# A nanobody against coiled-coil domain-containing protein 94

The target is coiled-coil domain-containing protein 94 from Mesangiospermae.

Target sequence: MVRIMLPMSIRCNTCENCMCRGTKFNARKQEIPGETYMGIQIFRFYFKCNRCAAELTMRSDPQTADYIVGPEATRLNAEDEAAHEMIQPLQNLAL

Starting nanobody, numbered sequentially along the chain: QVQLQESGGGLVQPGGSLRLSCAASGTIANIFIIGWYRQAPGKERELVASIDTGGFTVYAESVEGRFTISRDNVKNTLYLQMNSLKPEDTAMYYCRDEDGGSWGQGTQVTVSS

Predicted complex (target, then binder):
Amino acid sequence: MVRIMLPMSIRCNTCENCMCRGTKFNARKQEIPGETYMGIQIFRFYFKCNRCAAELTMRSDPQTADYIVGPEATRLNAEDEAAHEMIQPLQNLAL
Amino acid sequence: QVQLQESGGGLVQPGGSLRLSCAASGTIANIFIIGWYRQAPGKERELVASIDTGGFTVYAESVEGRFTISRDNVKNTLYLQMNSLKPEDTAMYYCRDEDGGSWGQGTQVTVSS
Repeated sequence: MVRIMLPMSIRCNTCENCMCRGTKFNARKQEIPGETYMGIQIFRFYFKCNRCAAELTMRSDPQTADYIVGPEATRLNAEDEAAHEMIQPLQNLAL
Repeated sequence: QVQLQESGGGLVQPGGSLRLSCAASGTIANIFIIGWYRQAPGKERELVASIDTGGFTVYAESVEGRFTISRDNVKNTLYLQMNSLKPEDTAMYYCRDEDGGSWGQGTQVTVSS
């Protein structure tokens, strides 16, 4: 078991719960034997939605230097992240 | 090919702090995932922490909340800030390029009264 911080915001496809980038989870980390991209190891993480406990997955994607969320959740874009996270204090003039 | 060199180890009392550094011969920004491992005498190497280019972090449960991994692409250096050190943290600490599997030479951390 390892502690991870989400590298992106996601929405659970089971209960619609949104989990922000940086949310911490206990995860099982798995190295996938024999699966590499041009010699670069691929890692998979298993964790649970913090509202409904549905199993969620995510794997490293060396091709893009990013992560791919499994089919149990949906990655949110920057607009959805901004709506869900606090606006930076230095940019929040009227609020 | 990336060559790695750790520094910053030493002797420290329980509750103390230490900051490890890992210098890379290549550009650290080109390494997707880089991390720290440790090996105590008679034990296998274990993951301590890793960080990717986007700031995604992984920590061993035993160090979470006490250790902080960071990456400085300007200085081309990986860091491990170790706070609230315990005797159980005594080990040789290694920097690792997780992409290609390269290791540094290691730096000794000893936590002892």

All structures and changes in binding described here were computed, not measured.

## Phe56 to Trp

Swapping Phe56 to Trp in CDR2 lowered predicted affinity. The phenylalanine had rested against the target's Met5, Leu6 and Pro7. The variant could not be placed reliably, so it is only an inference that the larger ring did not fit.

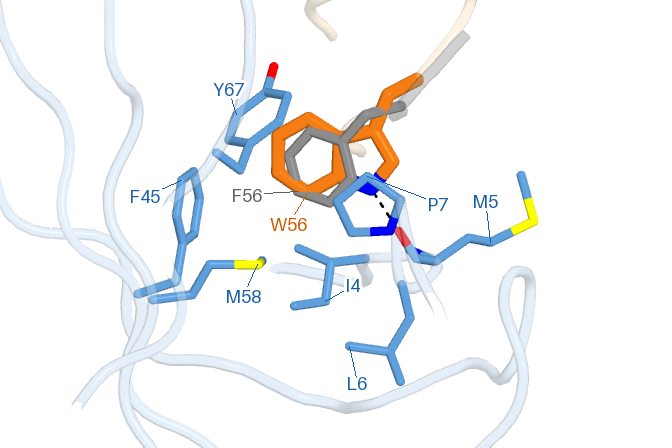
Phe56 to Trp near Met5, Leu6 and Pro7, with the old side chain gray, the new one orange and target residues blue. Each close-up shows one of several predicted models, with close polar atoms joined by dashes; the text counts only contacts that most of the models share.

## Val58 to Tyr

The predicted effect of Val58 to Tyr, also in CDR2, was negative. Valine had sat among the target's hydrophobic Val2, Ile4 and Phe45. Tyrosine may have been too bulky there, though its position was unresolved.

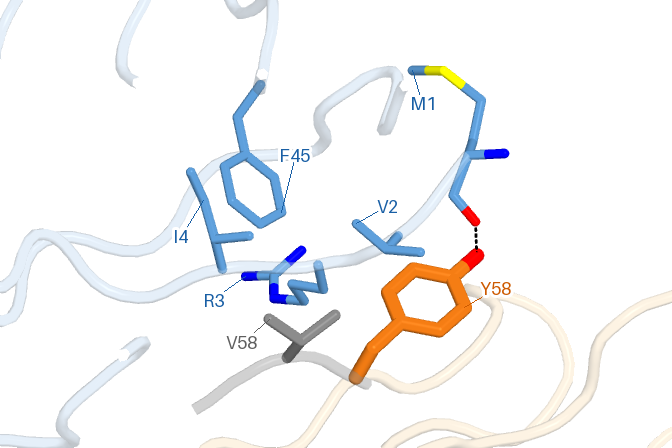
Val58 to Tyr near target Val2, Ile4 and Phe45.

## Phe56 to Asp

Phe56 to Asp was predicted to destabilize the complex and gave no dependable model. A short, charged side chain would probably be a poor partner for the target's nonpolar Met5, Leu6 and Pro7.

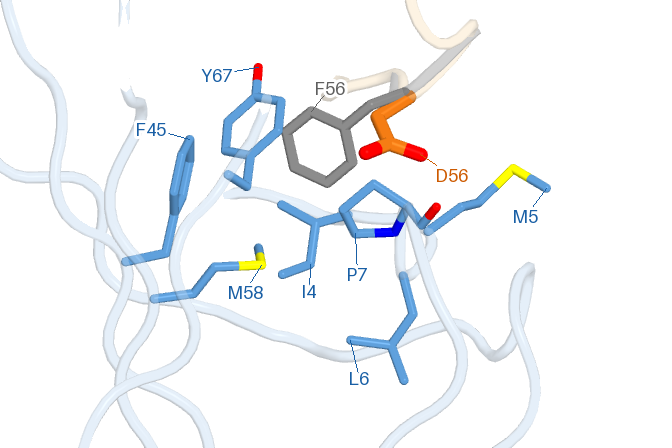
Phe56 to Asp, laid onto the earlier design's pose, near target Met5, Leu6 and Pro7.

## Asp99 to Gln

Asp99 to Gln in CDR3 left predicted affinity about the same. Both side chains leaned on the target's Ile40, suggesting that this contact did not need a charge. The starting sequence remained the working design.

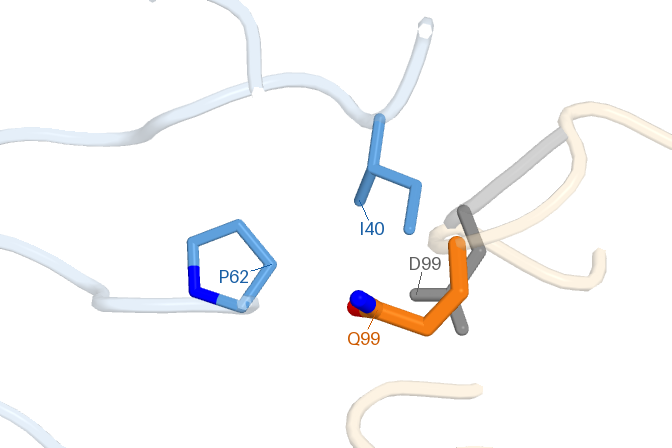
Asp99 to Gln near target Ile40 and Pro62.

## Gly54 to Arg

Predicted affinity increased with Gly54 to Arg in CDR2. Glycine had made no consistent contact. Arginine hydrogen-bonded to the backbone of the target's Ala65, lay against Asp66 and formed a salt bridge with it. These additions apparently outweighed the nearby positive charge of target Arg75, and Arg54 entered the working design.

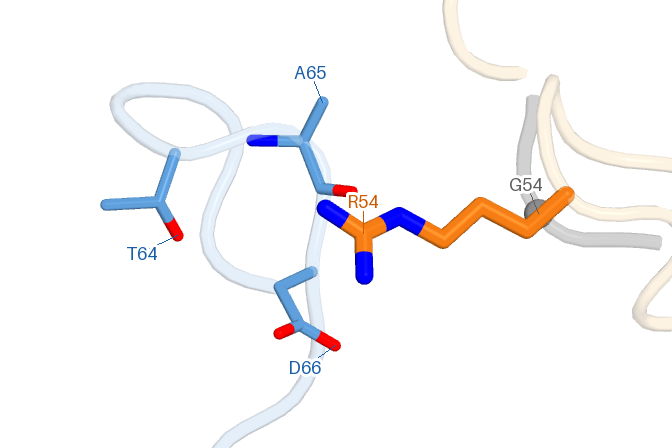
Gly54 to Arg near target Ala65 and Asp66.

## Phe32 to Ile

Phe32 to Ile in CDR1 brought a predicted loss. The ring had covered the target's Pro62, Ala65, Asp66 and Tyr67. The new arrangement was uncertain, but a smaller, branched side chain probably could not span that surface.

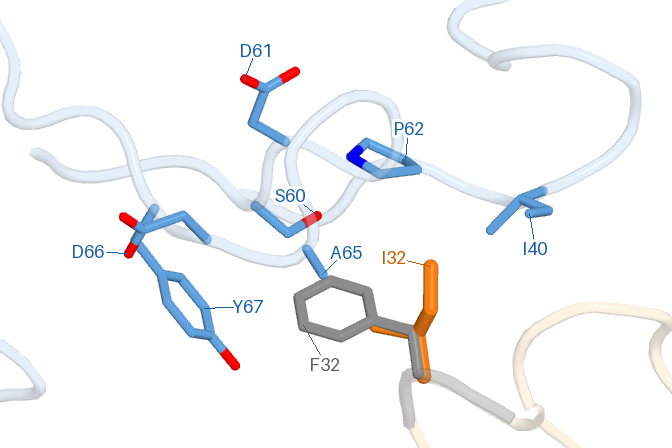
Phe32 to Ile near target Pro62, Ala65, Asp66 and Tyr67.

## Phe56 to Leu

With Phe56 to Leu, predicted affinity was lower. In the working design, the ring now touched the target's Ile4, Met5, Pro7, Phe45, Met58 and Tyr67. Leucine kept the hydrophobic character yet gave no convincing pose. Together with Trp and Asp, this suggested that the site favored phenylalanine's particular size and shape.

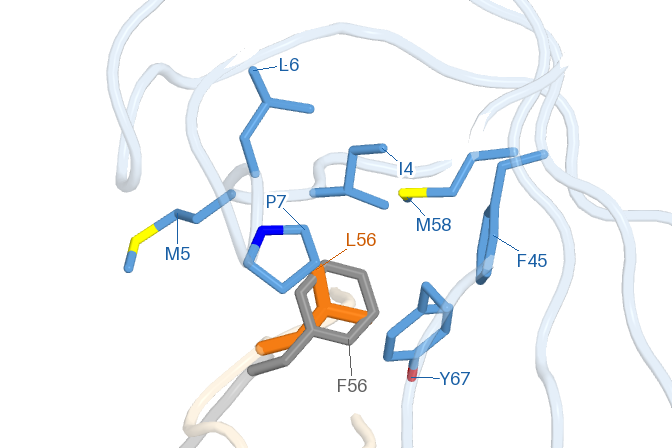
Phe56 to Leu near target Ile4, Met5, Pro7, Phe45, Met58 and Tyr67.

## Arg54 to Ser

Arg54 to Ser decreased predicted affinity and left the binding geometry in doubt. Being short and neutral, serine could not replace the salt bridge to target Asp66 and may not have reached the Ala65 backbone.

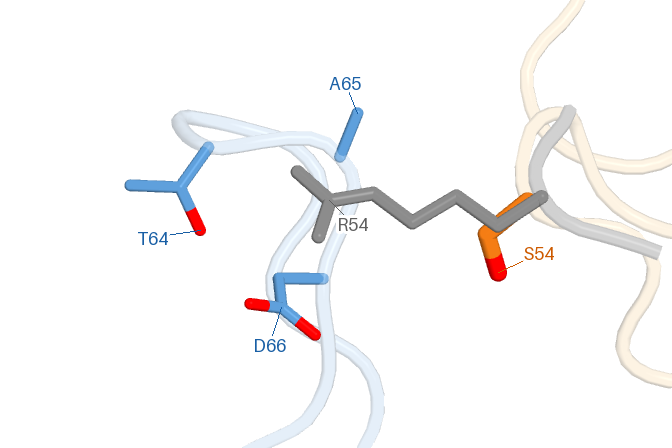
Arg54 to Ser near target Ala65 and Asp66.

## Phe32 to Tyr

Phe32 to Tyr had a negative predicted effect, although it added only a hydroxyl. That group may have lacked room or a partner around the target's Pro62, Ala65, Asp66 and Tyr67. Without a trustworthy pose, the contacts could not explain the result.

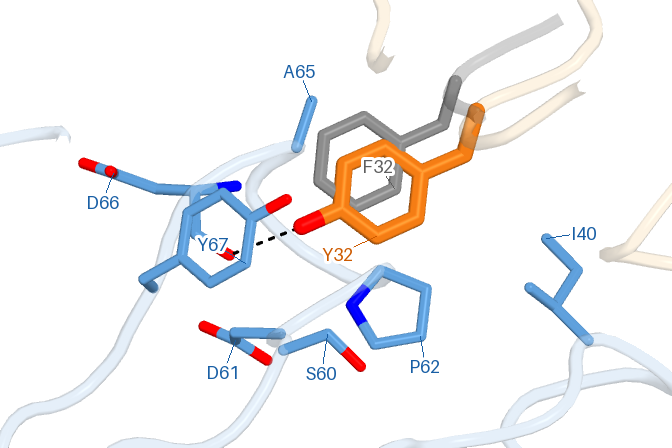
Phe32 to Tyr near target Pro62, Ala65, Asp66 and Tyr67.

## Phe32 to Lys

Phe32 to Lys caused a large predicted loss, and the variant could not be positioned with confidence. Despite the target's acidic Asp66 nearby, a flexible, positive chain was evidently no substitute for a flat, nonpolar ring against Pro62 and Tyr67.

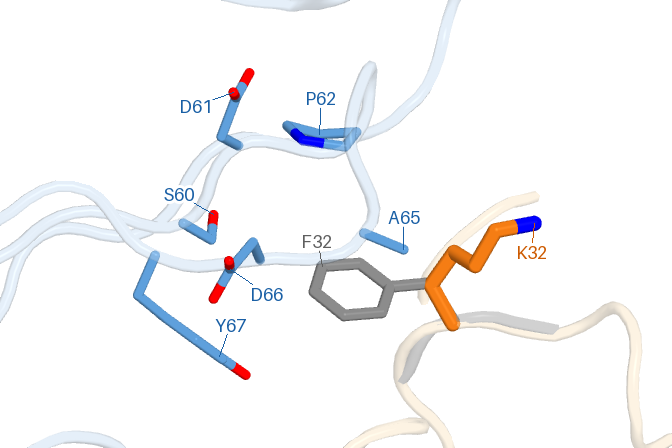
Phe32 to Lys, laid onto the earlier design's pose, near target Pro62, Asp66 and Tyr67.

## Arg54 to Tyr

Predicted affinity fell sharply with Arg54 to Tyr. No reliable complex emerged, but a rigid, neutral ring probably could not mimic arginine's interactions with target Ala65 and Asp66, and may also have crowded them.

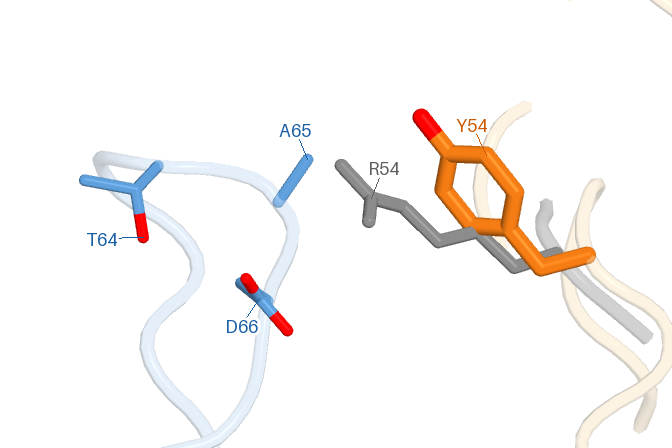
Arg54 to Tyr near target Thr64, Ala65 and Asp66.

## Thr57 to Val

Thr57 to Val in CDR2 was predicted to be roughly neutral and was not kept. The two similarly shaped residues only grazed the target's Arg3, Ile4 and Met5, so the threonine hydroxyl seemed to contribute little.

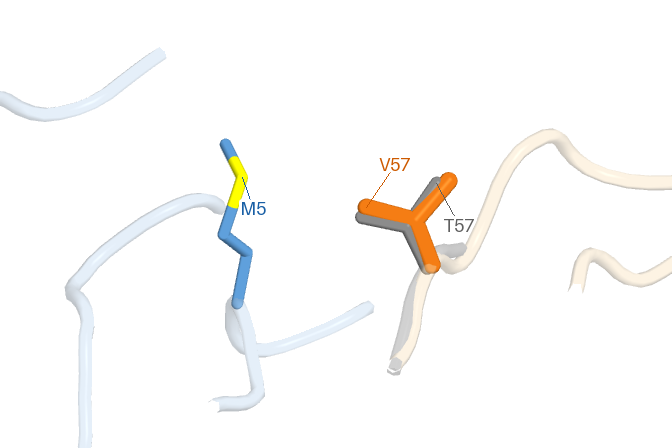
Thr57 to Val near target Met5.

## Asp99 to Tyr

Asp99 to Tyr was predicted to destabilize the complex. Asp and Gln had both fitted against target Ile40, whereas tyrosine's placement was unclear. Bulk seemed a likelier cause than the lost charge, since neutral glutamine had been tolerated.

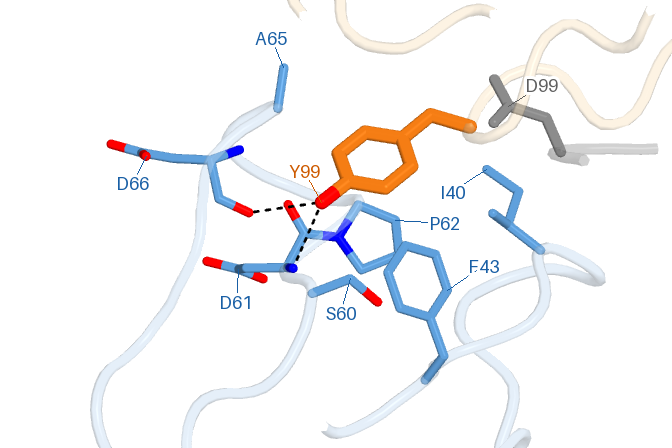
Asp99 to Tyr near target Ile40, Phe43 and Pro62.

## Asp52 to Met

Asp52 to Met in CDR2 gave much lower predicted affinity. Aspartate had touched the target's Tyr67 and hydrogen-bonded to it. The variant had no well-defined pose, but the longer, nonpolar methionine may have been hard to accommodate beside that ring.

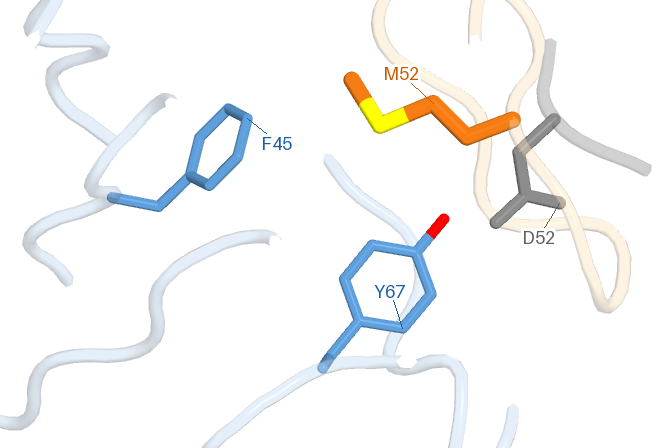
Asp52 to Met near target Phe45 and Tyr67.

## Asp52 to Ser

Asp52 to Ser gave much higher predicted affinity. Serine stayed against target Tyr67 without the hydrogen bond, so that bond was apparently dispensable. Elsewhere, the binder's Phe32 gained contacts with target Ser60 and Asp61, and its Arg54 no longer lay close to target Arg75. A small, neutral residue may have let the loops settle better while avoiding the cost of burying a charge. Ser52 joined Arg54 in the working design.

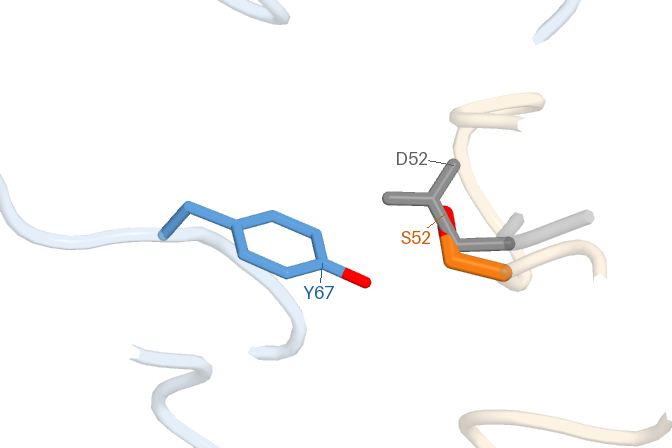
Asp52 to Ser near target Tyr67.

## Arg54 to Met

The predicted effect of Arg54 to Met was negative. In the working design, arginine still hydrogen-bonded to the backbone of target Ala65 and lay against Asp66, though without the salt bridge. Methionine merely brushed Ala65. Alongside Ser and Tyr, this suggested that the position needed both arginine's reach and its hydrogen-bonding tip.

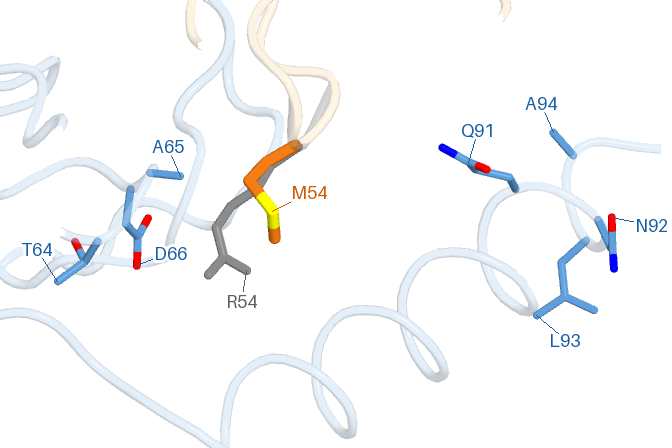
Arg54 to Met near target Thr64, Ala65 and Asp66.

## Tyr59 to Trp

Tyr59 to Trp in CDR2 produced a predicted gain. The backbone hydrogen bond to target Arg3 persisted, and the larger ring added contacts with the target's Arg3, Ile4, Met5, Lys24 and Leu95. This broader packing probably outweighed the contact lost between the binder's Glu61 and target Met1. The swap was kept.

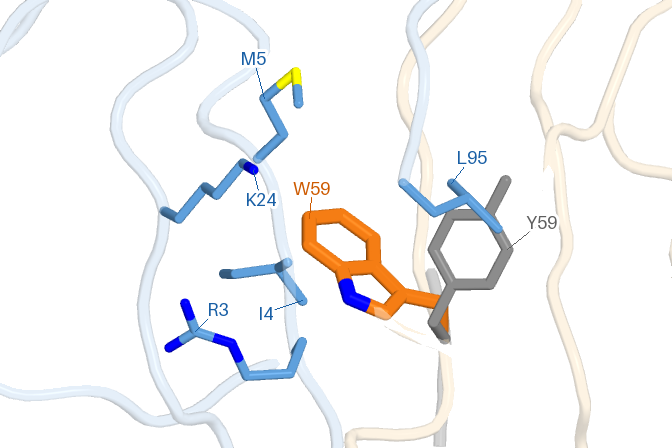
Tyr59 to Trp near target Arg3, Ile4, Met5, Lys24 and Leu95.

## The resulting design

The best design combined Asp52 to Ser, Gly54 to Arg and Tyr59 to Trp, all in CDR2. Its predicted affinity was far higher than the starting nanobody's, and its interface was modelled with confidence.

Final sequence: QVQLQESGGGLVQPGGSLRLSCAASGTIANIFIIGWYRQAPGKERELVASISTRGFTVWAESVEGRFTISRDNVKNTLYLQMNSLKPEDTAMYYCRDEDGGSWGQGTQVTVSS

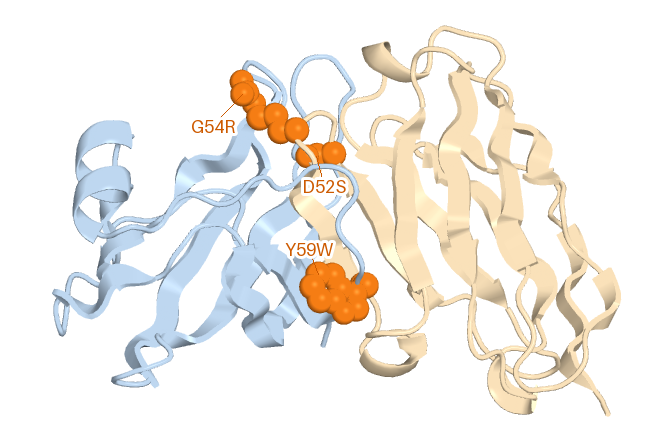
The final complex, with the target pale blue, the binder pale orange and side chains that differ from the start as orange spheres.

## What this target wants from a binder

The predictions favored a CDR2 running along the target's N-terminal strand, with backbone hydrogen bonds from binder positions 57 and 59 to Met5 and Arg3. The binder's Phe56 and compact Val58 covered the hydrophobic surface around target Ile4 and Phe45, while Phe32 in CDR1 lay across target Pro62, Ala65 and Tyr67. Every replacement tried at these three positions lowered predicted affinity, even conservative ones.

Around that core, the models preferred small, neutral Ser at binder position 52 beside target Tyr67, Arg at 54 to reach the Ala65 backbone, and a broad Trp ring at 59. Position 57 tolerated Thr or Val, and position 99 Asp or Gln. The binder's Glu64 formed salt bridges with target Arg3 and Lys24, and its Glu98 with Lys29, but neither was tested.

The predictions argued against charge in place of either phenylalanine, a long side chain at 52, and a bulky aromatic at 54, 58 or 99.